# A nanobody against a four helix bundle protein

The starting design is a nanobody (VHH) of 115 residues, modelled with all three of its binding loops, CDR1, CDR2 and CDR3, against a four helix bundle protein.

Target sequence: MSRHEDLKVYQRAVDLVVEVYRFSGSLPGEEKFGLINQVRRAATSIPLNIAEGSSSSSSKVFNRYLETALGSGYEVKTILTICERLNYGDRELILKLMPELDEIIAMLKGLIKSLK

Starting design: QLQLVESGGGLVQAGGSMRLSCAASRNYRGMPMGWHRQAPGKQRELVAKILFRLSDYADSVKGRFTISRDNTKNTVYLQMNSLKVEDTAVYYCAAFESETLRYYWGQGTQVTVSS

Here is the predicted structure of the unmutated complex.
């Protein structure tokens, strides 16, 4: 089992991506190359950066990847907020997604701090 | 809930060696782990930390102390070589749980270095 799979935040981020794909599938079709593409790219960036950083040679390099994952988390949050204000997508899904994303963001912040 | 139990402390002469152990009550493989120490009248300070194979040390112990882990035994070690009187302290094992943003601490083990 690889190092990143031992991180709970990685496991949760992968599950979040799956749910973002479900949610973004409920967006208007004209957003295929707009909000749909943007939110999926930002969401997948979270676990990918955690995984790449976990193979790093130093805590400093790992933290740099974790900072990028954190930034992608804020990007997803911003896009979901835009979707909410536009009344786009399944509202039950967004209500479940937002708290989970907030927890992932908090876990990333805590992990970054513990490695400084 | 995670329980941490330190062992291996005691009295040692300056220049000697000692190995501390920290047994965890469950798997900690994805948790940052560390050793801290508190000398009399001083603040608790980080000595060494480890996550996977990434380890970092306080400047005062670099080259003398080594942190390591045995995941099959859920145990973290601190090998202390070339001990100095200044290393006298209570040594604490710590683990960070990212899901809850909590630190878990052991009870501490006394290390006394005599001249």
């Amino acid at each position: 089992m690889s190092r990143h799979e031992d991180l709970k935040v990685y496991q949760r981020a992968v599950d979040l991506v799956v749910e973002v794909y479900r949610f973004s599938g409920s967006l208007p079709g004209e957003e295929k190359f707009g909000l749909i593409n943007q939110v999926r790219r930002a969401a997948t960036s979270i676990p990918l950066n955690i995984a790449e950083g976990s193979s790093s040679s130093s805590s400093k390099v790992f933290n740099r990847y974790l900072e990028t994952a954190l930034g992608s988390g804020y990007e997803v949050k911003t896009i979901l907020t835009i979707c909410e204000r536009l009344n786009y997508g399944d509202r039950e899904l967004i209500l479940k997604l937002m708290p989970e994303l907030d927890e992932i963001i908090a876990m990333l912040k805590g992990l970054i701090k513990s490695l400084k | 809930q995670l329980q941490l139990v330190e062992s291996g402390g005691g009295l040692v002469q300056a220049g000697g060696s000692m190995r501390l152990s920290c047994a965890a009550s469950r798997n900690y493989r994805g948790m940052p782990m560390g050793w801290h120490r508190q000398a009399p009248g001083k603040q608790r300070e980080l000595v060494a930390k480890i996550l996977f194979r990434l380890s970092d040390y306080a400047d005062s112990v670099k080259g003398r102390f080594t942190i390591s882990r045995d995941n099959t035994k859920n145990t973290v070690y601190l090998q202390m070589n070339s001990l100095k009187v200044e290393d006298t302290a209570v040594y604490y094992c710590a683990a960070f749980e990212s899901e809850t943003l909590r630190y878990y601490w052991g009870q501490g083990t006394q290390v006394t270095v005599s001249s």

Residues are numbered sequentially along each chain, not by an antibody scheme. Both the structures and the effect of each replacement are computed predictions, not measurements.

In the binder's CDR1, R29 forms a salt bridge with target D6, and P32 rests on target L111 and S114. CDR2 spans the target's N-terminal segment, the region from S57 to F62, and the C-terminus. CDR3 lies along the target's last helix, from A106 to S114, and reaches across to target K8.

Each replacement is made in the binder and judged against the working design, the best one so far.

## Along the target's last helix and beside F62

The first design, L54->E in CDR2, is expected to reduce affinity greatly. Leucine lies against target S57, S58 and F62, whereas the glutamate variant cannot be placed on the target with confidence. A likely reason is the cost of drawing a negative charge out of water and setting it beside an aromatic ring.

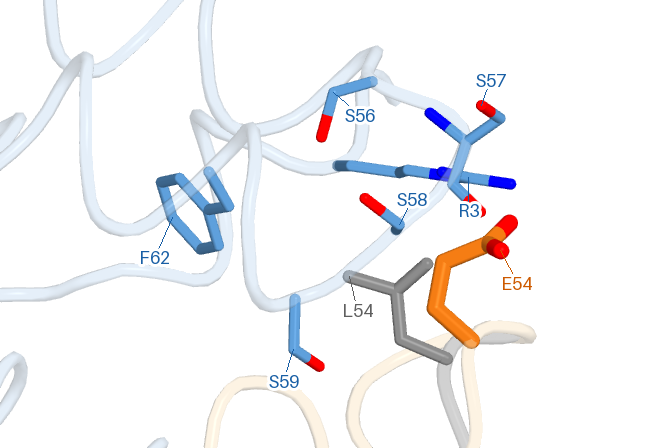
L54->E near target S57, S58 and F62, with the old side chain in gray, the new one in orange and target residues in blue. Here and below, any dashes link polar atoms that lie close in one sampled model; a bond that most other predictions lack is treated as absent in the text.

In CDR1, P32->I lowers predicted affinity. Proline touches target L111 and S114, and isoleucine shifts this to S114 and L115. Binder K49 gains a hydrogen bond to the backbone of target S114, but binder R53 comes close to the similarly charged target R3. That repulsion may contribute, as may the loss of proline's restraint on the loop.

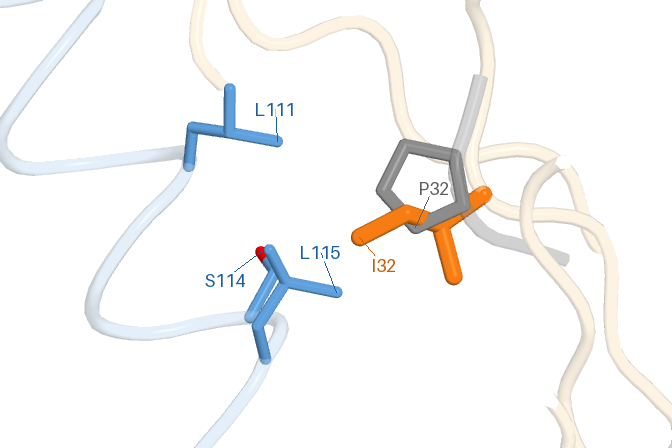
P32->I beside target L111, S114 and L115.

A large loss of affinity is expected from F96->T in CDR3. The phenylalanine ring covers target G110 and S114, and with threonine no reliable complex emerges. Glycine leaves an open patch on a helix surface, which a broad ring can fill and a short, branched side chain probably cannot reach.

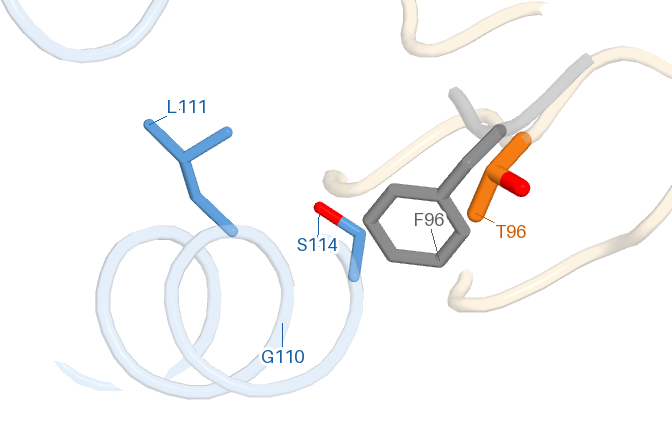
F96->T facing target G110, L111 and S114.

Y103->R, also in CDR3, is expected to reduce affinity. Tyrosine only grazes target S114, yet arginine leaves the binder's placement uncertain. So light a contact does not explain the result, although the ring may help support the loop itself.

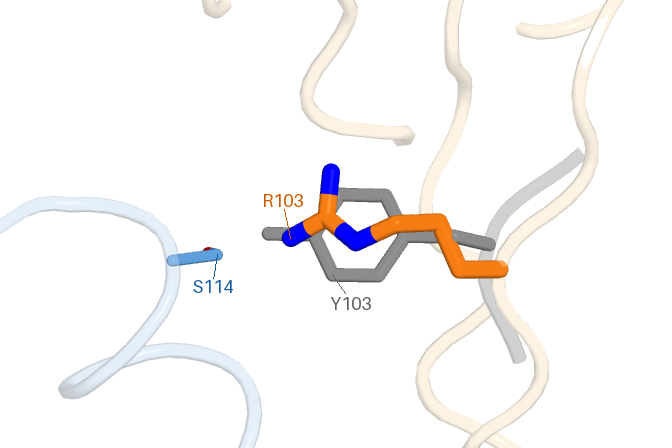
Y103->R with target S114.

Predicted affinity falls sharply with L51->Y in CDR2. Leucine fits against target F62 and L115, a hydrophobic pair, while the tyrosine design has no dependable bound arrangement. Tyrosine is longer, more rigid and tipped with a hydroxyl, so it plausibly crowds a space that suits leucine.

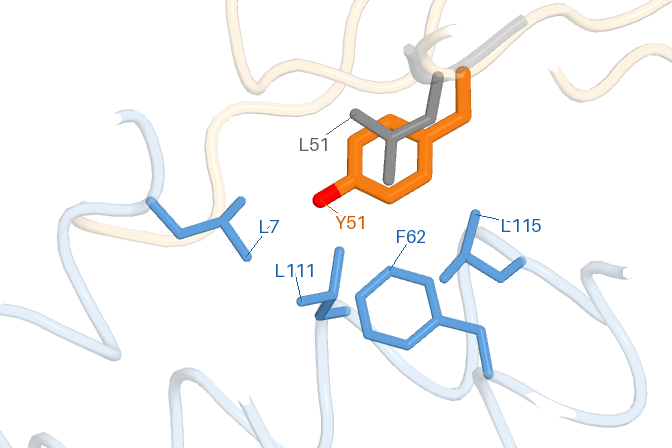
L51->Y among target L7, F62, L111 and L115.

## Between target K8 and M107

The CDR3 replacement E99->G is expected to weaken binding. Glutamate lies against target K8 and M107, but glycine, lacking a side chain, only brushes M107. Binder R53 also approaches target R3 again. Lost packing and the removal of a negative charge near a lysine are both reasonable explanations.

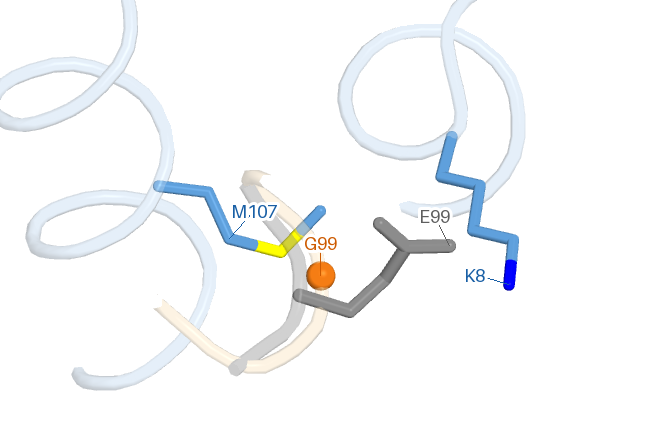
E99->G near target K8 and M107.

At the same position, E99->Y brings a steep drop in expected affinity. The complex becomes too uncertain to say what replaces glutamate's contacts with target K8 and M107. Taken with the glycine result, this suggests that bulk alone is not enough, and that a flexible, acidic side chain suits the site. The starting design remains the working design.

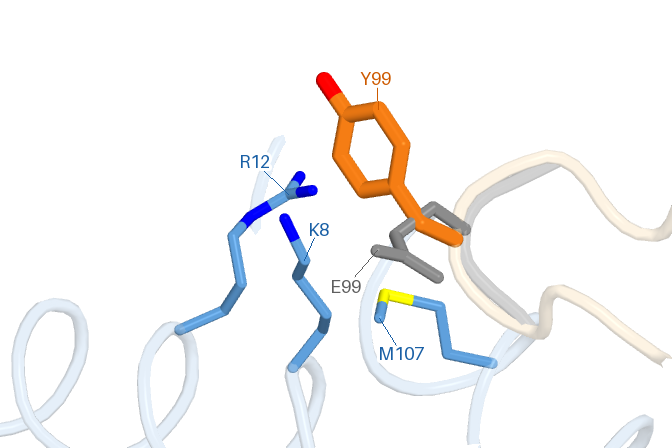
E99->Y with target K8, R12 and M107.

## The target's serine loop and N-terminal segment

L54->S in CDR2 leaves predicted affinity about the same. Leucine's packing on target S57, S58 and F62 gives way to hydrogen bonding with the backbone of target S56. Nearby, binder S55 pairs its backbone with that of target S57, and binder F52 gains contact with target S54, while binder D56 loses its hydrogen bond to target S59. Gains and losses appear to cancel, and the working design keeps leucine.

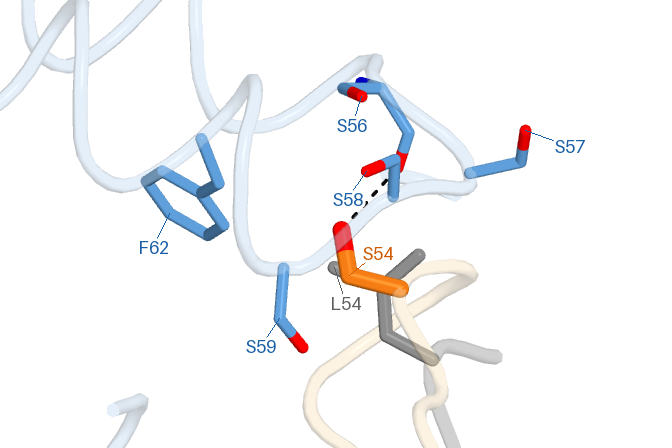
L54->S beside target S56 to S59 and F62.

F52->T, in the same loop, is expected to reduce affinity substantially. Phenylalanine sits against target R3, D6 and L7, and the threonine variant finds no convincing position on the target. Threonine is probably too short and polar to cover L7 and the hydrocarbon stem of R3.

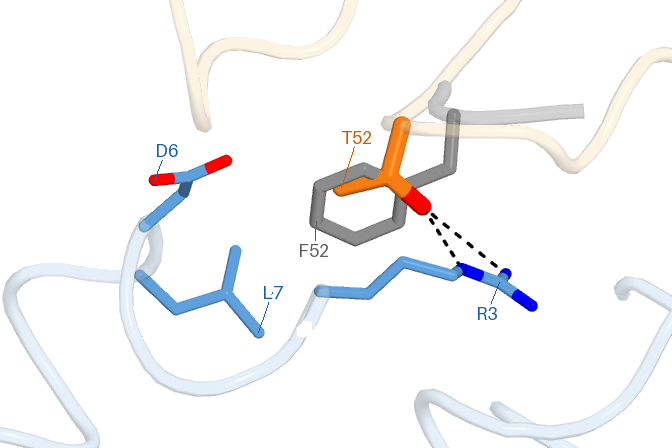
F52->T facing target R3, D6 and L7.

F52->L is expected to enhance affinity. Leucine keeps the packing on target R3 and L7 but gives up D6, and binder K49 gains a hydrogen bond to the backbone of target S114. Read alongside threonine, this suggests that the position needs hydrophobic reach but can do without an aromatic ring. This becomes the working design.

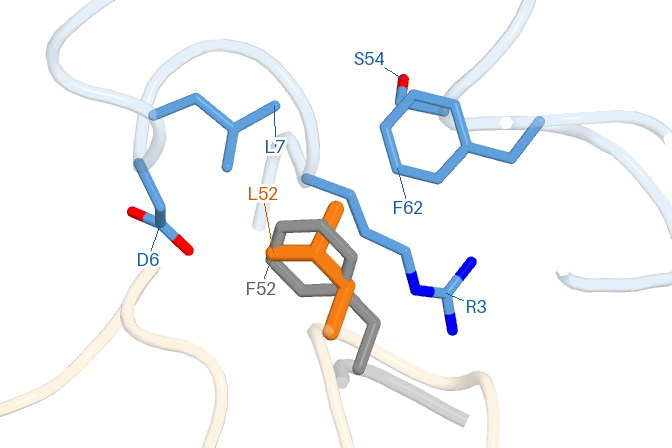
F52->L with target R3, D6, L7, S54 and F62.

## The helix face from target M107 to S114

With L52 in place, P32->T in CDR1 reduces expected affinity. Threonine packs against target S114 and hydrogen bonds to it, but lacks proline's contact with target L111. The salt bridge from binder R29 to target D6, seen at the start, is regained without making up the difference. Since both isoleucine and threonine fall short, proline's value may lie in shaping the backbone, and it stays.

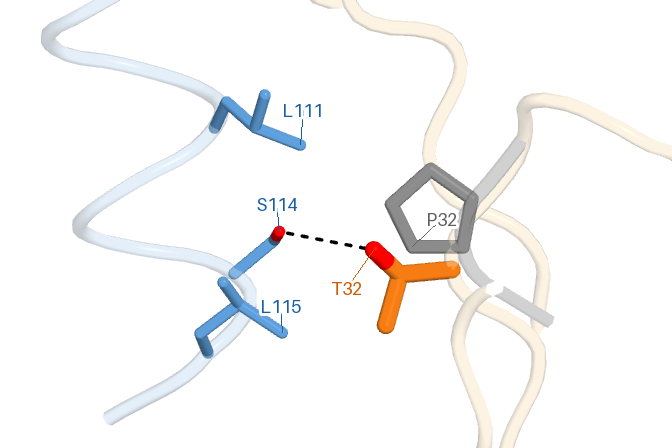
P32->T beside target L111, S114 and L115.

A large gain in affinity is predicted for S98->N in CDR3. Serine scarcely reaches target M107, whereas asparagine packs against it and hydrogen bonds to its backbone. Binder E99 also gains a salt bridge with target R12, while binder P32 loses its packing on target L111. The longer amide side chain seems to span a gap that serine leaves open. N98 joins L52 in the working design.

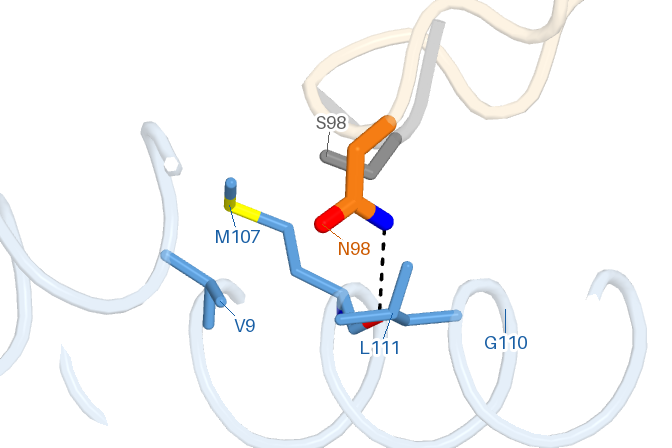
S98->N near target V9, M107, G110 and L111.

## Around CDR1 and CDR2

Y28->I in CDR1 raises predicted affinity. Neither side chain makes a lasting contact with the target, and binder E99 loses both its salt bridge to target R12 and its packing on target M107. The contacts therefore do not explain the gain, though an effect on loop shape is possible. I28 is carried forward with L52 and N98.

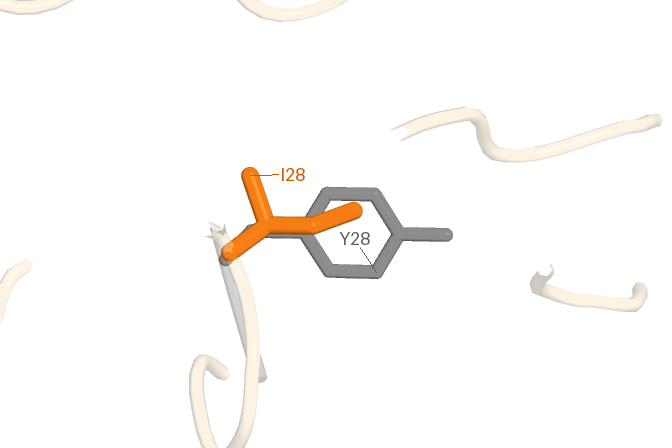
Y28->I, with no target residue near enough to be drawn.

Affinity is expected to decline with D56->H in CDR2. Aspartate hydrogen bonds to target S59, while histidine finds no steady partner. Binder K49 also loses its hydrogen bond to the backbone of target L115. A compact carboxylate readily accepts a bond from a serine hydroxyl, and the larger ring presumably cannot match that geometry here. Aspartate is retained.

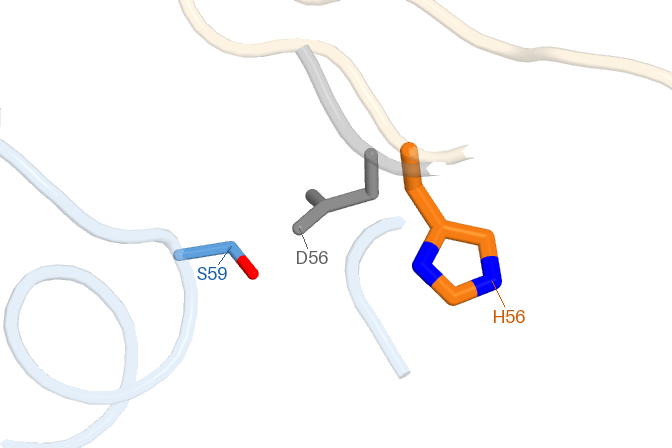
D56->H with target S59.

L54->S, now made alongside I28, L52 and N98, is expected to reduce affinity. Serine touches target F62 and bonds to the backbone of target S56, but gives up leucine's packing on S57 and S58. As before, binder S55 pairs with target S57, and binder D56 loses target S59. Binder P32 and N98 both gain contact with target L111. These contacts do not show why a once neutral exchange now carries a cost, but the outcome evidently depends on the surrounding sequence. Leucine stays.

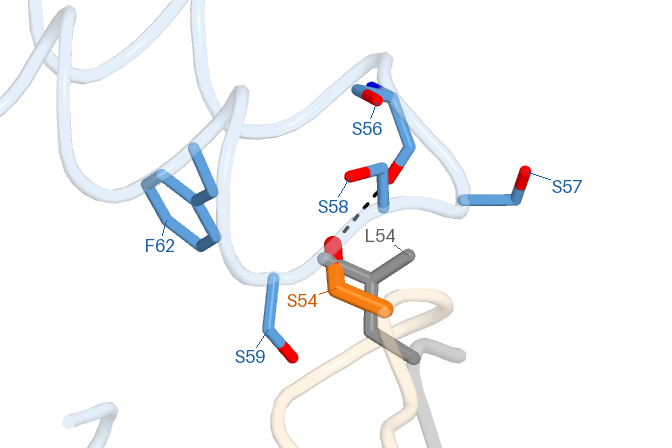
L54->S alongside target S56, S57, S58, S59 and F62.

Little change in affinity is expected from R29->K in CDR1. Lysine still lies against target D6, although arginine's salt bridge is gone. A long, positive side chain near the aspartate may be sufficient without that exact pairing. The working design keeps arginine.

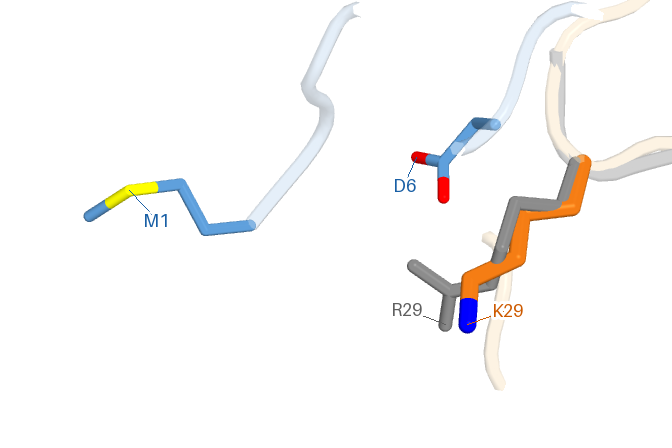
R29->K near target M1 and D6.

## The whole interface

The best design overall is Y28->I + F52->L + S98->N. Its predicted affinity is far higher than that of the starting design, and its interface is modelled with confidence.

Final design: QLQLVESGGGLVQAGGSMRLSCAASRNIRGMPMGWHRQAPGKQRELVAKILLRLSDYADSVKGRFTISRDNTKNTVYLQMNSLKVEDTAVYYCAAFENETLRYYWGQGTQVTVSS

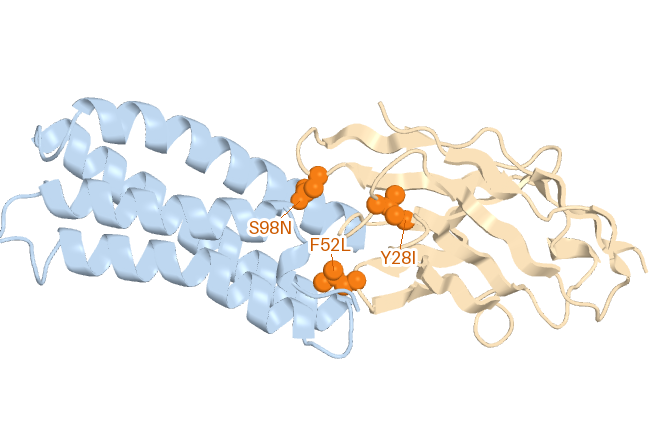
The final complex, with the target in pale blue, the binder in pale orange and the side chains that differ from the start as orange spheres.

Against this target, the predictions favor well-fitted hydrophobic side chains at the center of the interface. Binder F96 supplies a ring over target G110 and S114, and binder L51 meets target F62, L111 and L115. Binder L52 covers target S2, R3 and L7, while binder L54 rests on the target's serine loop and F62.

Around these, they favor polar groups of suitable reach: asparagine at binder position 98 for the backbone of target M107, aspartate at 56 for target S59, and glutamate at 99 beside target K8. Binder K49 bonds to the target's C-terminal backbone, though no replacement tests its importance. Elsewhere in the binder, proline is preferred at 32, isoleucine at 28 and tyrosine at 103, perhaps for loop shape, while position 29 accepts arginine or lysine.

The predictions weigh most heavily against threonine at binder position 52 or 96, tyrosine at 51 or 99, and glutamate at 54. They favor keeping the target's hydrophobic patches covered without crowding them, and adding hydrogen bonds where the new side chain also packs well.